# Side-chain edits in a minibinder against an MmcQ/YjbR family protein

A tryptophan on a helix marks one side of the site studied here, on the MmcQ/YjbR family DNA-binding protein from a Flavobacteriales bacterium. Further aromatic and charged residues line the neighbouring strands and loops. The binder has 64 residues and meets this surface with two helices.

Target sequence: MDAQTAREMALDMPGTAEKEHFGRPSYSVKKKIYMTLWLDDHRAVMKLTPDQQRALHEGHPEAFAAVPNKWGQHGWTNVFMGHCDERLFRYAMDLAWRNVAPKWILPTREAPPRVS

Starting binder: SDEEEITEGILMMAFLYAEQQAKKILKKSGKPVTKKNVKELMKIVLPMIGPETKKKIEEALKDD

All structures and binding effects below are a prediction model's plausible estimates, and none has been measured. Each mutant is made by editing the running best binder.

## 1. G9->M/K24->Y/I57->L

Introduced into the starting binder, G9->M/K24->Y/I57->L produces a predicted loss in binding. Originally, G9 grazes target I33 and W76, K24 forms a salt bridge with target D40, and I57 rests on target W71. The mutant cannot be placed reliably, and no single edit can be blamed.

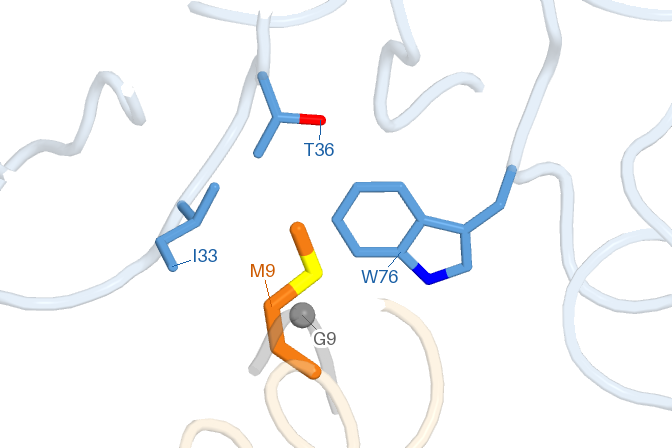
G9->M beside target I33, T36 and W76, with the old side chain gray, the new one orange and target residues blue. Here and below, any dashes link polar atoms that lie close in one sampled model; the text counts only contacts that most of the models share.

## 2. M13->I

With M13->I, predicted binding stays about where it was. On helix 1, methionine reaches target H21, F22, R24, S26, T36 and W38, whereas the shorter isoleucine keeps only H21, T36 and W38. A new salt bridge from binder D64 to target K70 may compensate. The running best keeps M13.

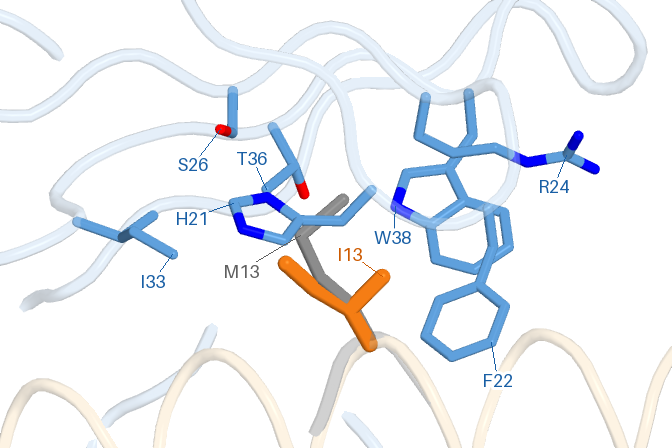
M13->I among target H21, F22, T36 and W38.

## 3. L16->R

For L16->R, modelled binding deteriorates relative to the running best. Both side chains lie against target W38 from helix 1. Arginine also reaches target P68, but brings its positive charge near target R43, a likely source of repulsion. L16 stays.

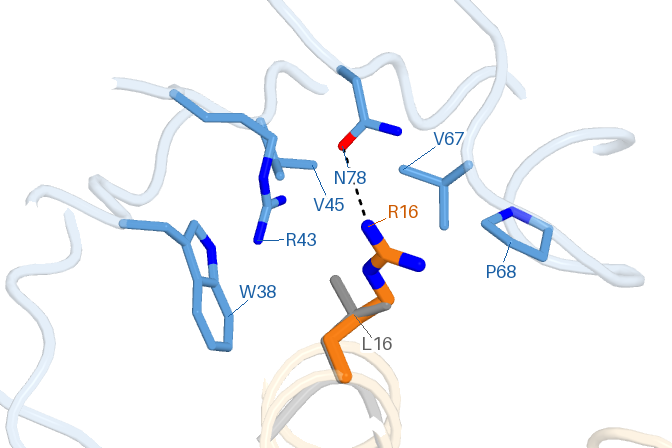
L16->R near target W38, R43 and P68.

## 4. Q20->E

By the model's reckoning, Q20->E gives a stronger binder than the running best. This helix 1 position trades hydrogen bonds to target R24, D40 and D41 for a salt bridge with R24, though its new charge lies near the acidic D41. Fresh contacts, including binder L11 with target W71 and binder E19 with target N69, may contribute. The edit is carried forward.

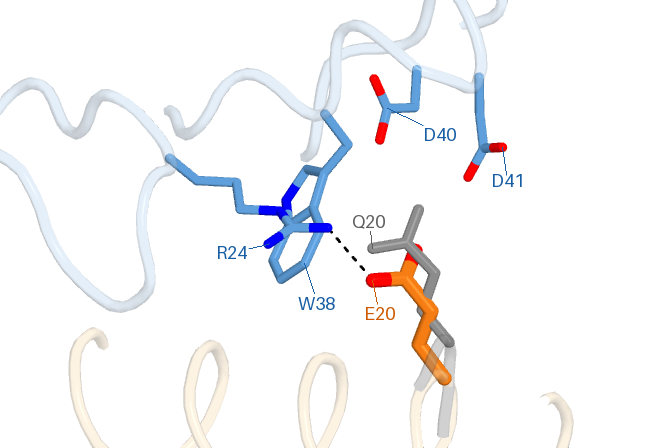
Q20->E beside target R24, D40 and D41.

## 5. L16->P

The computed outcome of L16->P is negative for binding. Proline still touches target W38, but neighbouring binder Y17 loses target R24 and W38, and binder E19 loses its hydrogen bond to target N69. Lacking a backbone amide hydrogen, proline probably distorts helix 1. The edit is dropped.

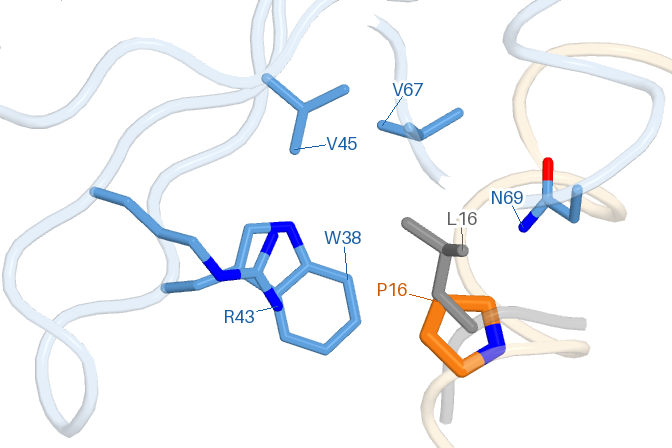
L16->P near target W38, V45 and N69.

## 6. L11->Y

Introducing L11->Y produces a predicted gain in binding. Leucine on helix 1 sits against target W71, which tyrosine only brushes, so direct packing does not explain the result. The benefit may lie elsewhere: binder D2 gains a salt bridge with target K32, and binder E8 a backbone hydrogen bond with target W71. Y11 joins the running best.

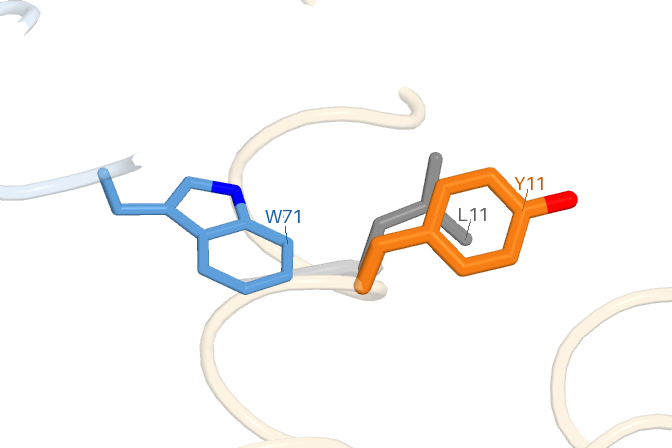
L11->Y beside target W71.

## 7. D2->E

When it comes to D2->E, expected binding hardly moves. The longer acid, near the start of helix 1, preserves the salt bridge with target K32 but loses the packing against it, suggesting that charge matters more than exact fit. D2 is retained.

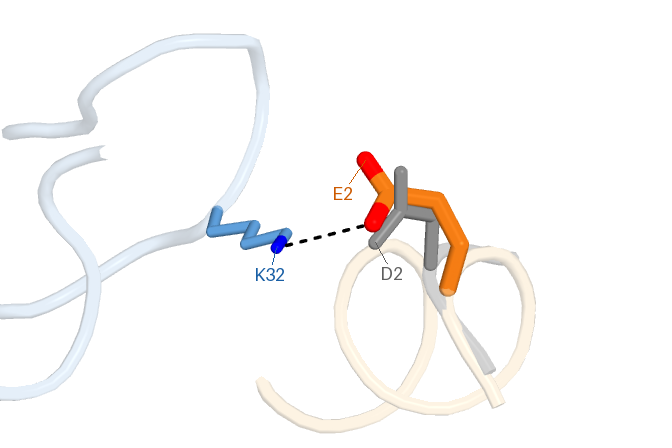
D2->E beside target K32.

## 8. G9->L/M12->F/K24->Y

With G9->L/M12->F/K24->Y, predicted binding deteriorates sharply. Before these helix 1 edits, G9 lies just within reach of target I33 and W76, M12 nestles against target V45, W71 and W76, and K24 sits near target R24. Afterwards, no dependable arrangement emerges, and the mutant is discarded. Crowding is plausible, but both this mutant and mutant 1 enlarge G9 and include K24->Y, so the causes cannot be separated.

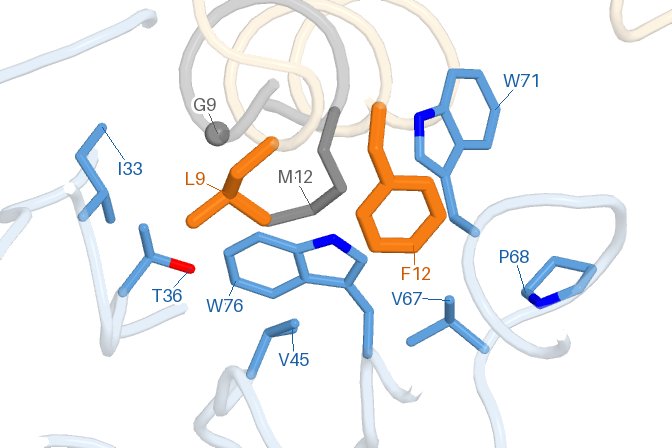
M12->F and G9->L among target I33, V45, W71 and W76.

## 9. M13->L

The model rates M13->L a far weaker binder than the running best. Leucine keeps target H21, F22, T36 and W38 but misses R24 and S26, while binder Y17 loses target W38. Isoleucine also misses R24 and S26 at little cost in an earlier background, so shorter reach alone cannot explain the drop. M13 stays.

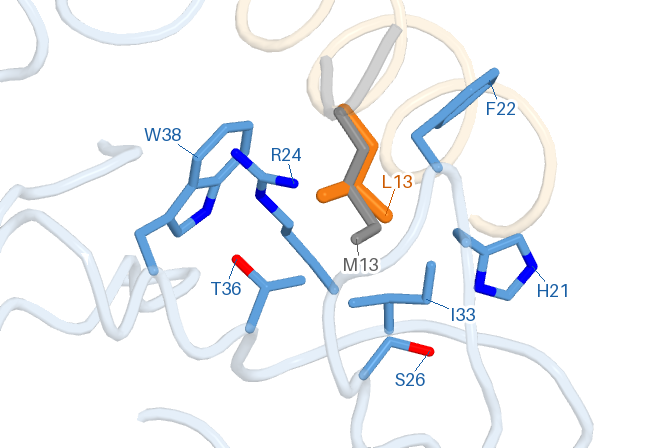
M13->L among target H21, F22, R24, S26 and W38.

## 10. E20->Q

Computed against the running best, E20->Q is positive for binding. Glutamine gives up the salt bridge with target R24 but removes a negative charge beside target D40 and D41, hydrogen-bonds to all three and touches target W38. Binder K56 also gains contact with target F22.

The edit is kept, reversing mutant 4. Because Y11 is now present, the preference at position 20 may depend on the rest of the helix.

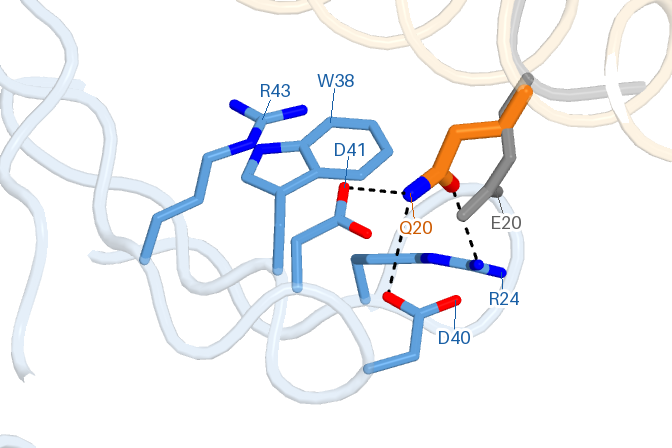
E20->Q beside target R24, W38, D40 and D41.

## 11. K56->Y

Placed in the running best, K56->Y produces a large predicted loss in binding. Lysine on helix 2 hydrogen-bonds to target H21 and lies along H21 and F22, whereas tyrosine finds no lasting contact. Binder E52 and A60 also lose target F22 and K31, respectively, suggesting that the helix shifts. The mutant is set aside.

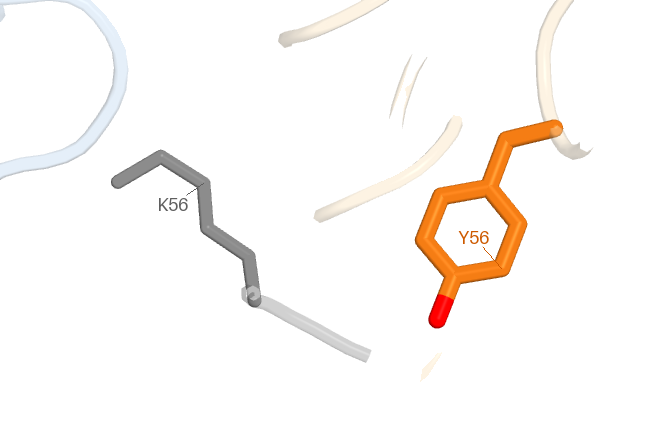
K56->Y, with the old binder overlaid on the new pose and no target residue near enough to draw.

## 12. D63->Y

With D63->Y, modelled binding gets worse. Aspartate in the binder's terminal loop only skims target K31, and tyrosine has no stable partner. Losing a weak charge attraction could matter, but the contacts explain little. D63 remains.

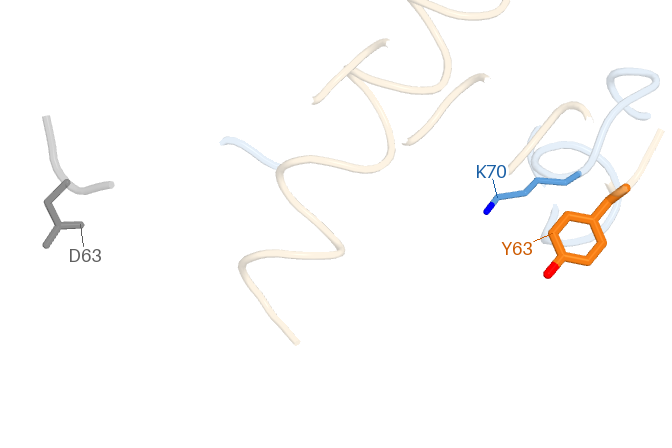
D63->Y near target K70, with the old binder overlaid on the new pose.

## 13. K55->R

After K55->R, predicted binding persists essentially unchanged. Neither side chain engages the target steadily from this helix 2 position, and both are positive, which fits a neutral result. K55 is retained.

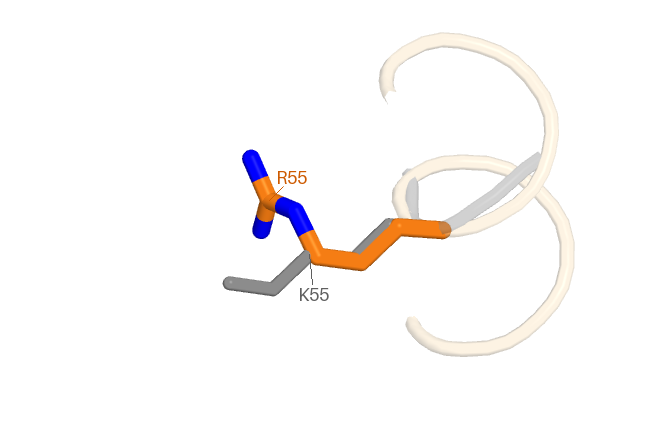
K55->R, with no target residue near enough to draw.

## 14. E5->K/M12->I/A60->L

By the model's estimate, E5->K/M12->I/A60->L binds far more weakly than the running best. On helix 1, charge reversal at position 5 removes a salt bridge with target K32, and I12 keeps target W71 and W76 but loses V45. On helix 2, position 60 exchanges a backbone hydrogen bond with target K31 for a glancing contact with target W71. Any of these could contribute, and none of the edits is kept.

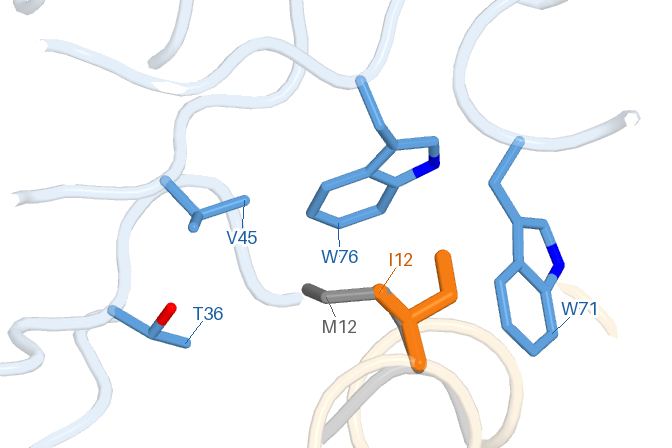
M12->I among target V45, W71 and W76.

## 15. E52->K

The computed effect of E52->K on binding is negative. Glutamate on helix 2 leans on target F22, while lysine makes no persistent contact. Binder K56 also loses its packing against target H21 and F22, and binder A60 moves from target K31 to K70 and W71. The charge reversal may therefore reposition the helix. E52 stays.

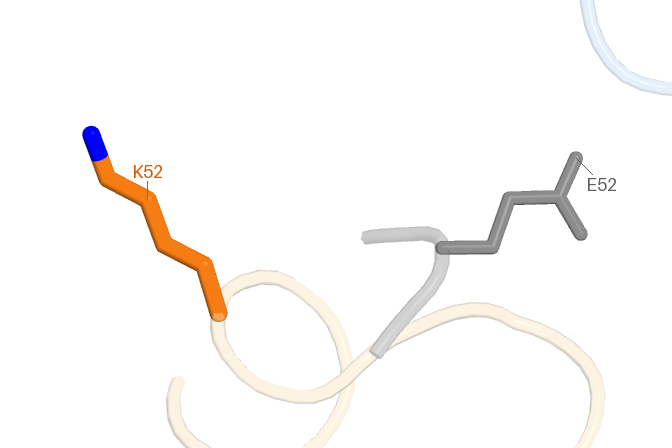
E52->K, with the old binder overlaid on the new pose and no target residue within drawing range.

## 16. T7->I/P47->A/K56->Y

Introduced together, T7->I/P47->A/K56->Y produce a predicted gain in binding. Like the lysine it replaces, Y56 lies against target H21 and F22, but it hydrogen-bonds to the F22 backbone instead of to H21. Binder I49 gains target F22, while binder I10 loses target H21.

Positions 7 on helix 1 and 47 on helix 2 have no steady target contact before or after. Since K56->Y alone fares far worse, one or both companion edits probably help indirectly, perhaps because removing proline lets helix 2 settle differently. All three are carried forward.

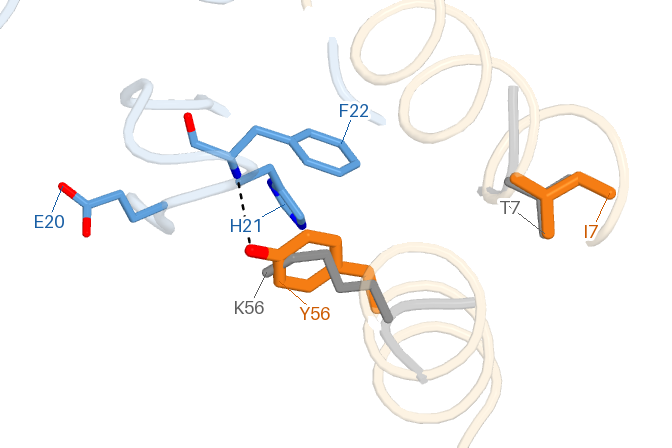
K56->Y and T7->I, shown with target E20, H21 and F22.

## 17. M13->F

As for M13->F, expected binding gets worse. Phenylalanine touches the same target residues as methionine, but binder E8 loses its packing against target W76, and binder Y56 its hydrogen bond to the target F22 backbone. The rigid ring may displace other parts of the interface. M13 is retained.

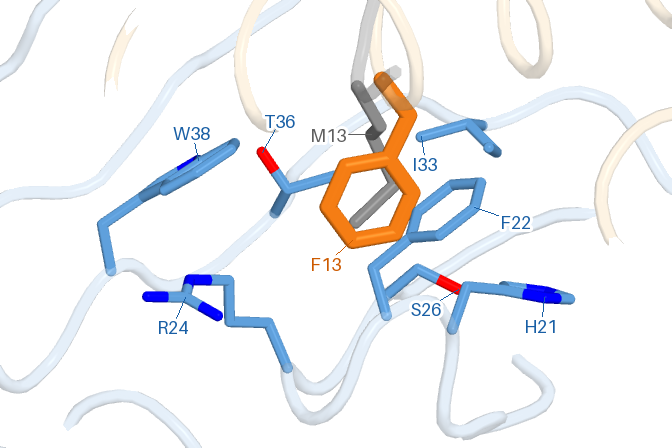
M13->F among target H21, F22, T36 and W38.

## The final design and what the target favors

Mutant 16 is the overall best and is predicted to bind far better than the start, from which it differs by T7->I/L11->Y/P47->A/K56->Y.

Final binder: SDEEEIIEGIYMMAFLYAEQQAKKILKKSGKPVTKKNVKELMKIVLAMIGPETKKYIEEALKDD

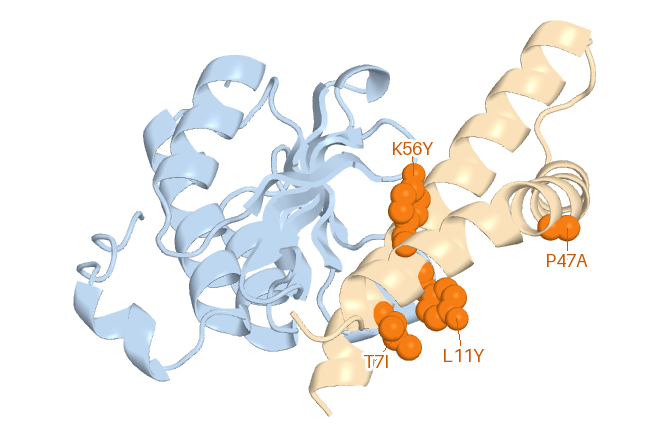
The final complex, with the target pale blue, the binder pale orange and side chains that differ from the start as orange spheres.

The predictions favor a hydrophobic face on binder helix 1. M12 meets target V45, W71 and W76, Y11 and F15 flank target W71, and L16 and Y17 cover target W38. Flexible M13 spans the surface from target H21 to W38, and among the replacements tried only isoleucine matches it.

Around this core, the modelled interface pairs binder acids with target lysines: D2 and E5 with K32, and E8 with K47. With Y11 present, neutral Q20 suits the mixed charges of target R24, D40 and D41. On helix 2, binder I49, E52, T53 and Y56 gather around target F22, although Y56 is favored only alongside T7->I/P47->A.

The predictions discourage arginine or proline at binder position 16, leucine or phenylalanine at 13, lysine at 52 and tyrosine at 63. Enlarging G9, replacing M12 or K24, and reversing the charge of E5 also warrant caution, though that evidence comes only from combined edits.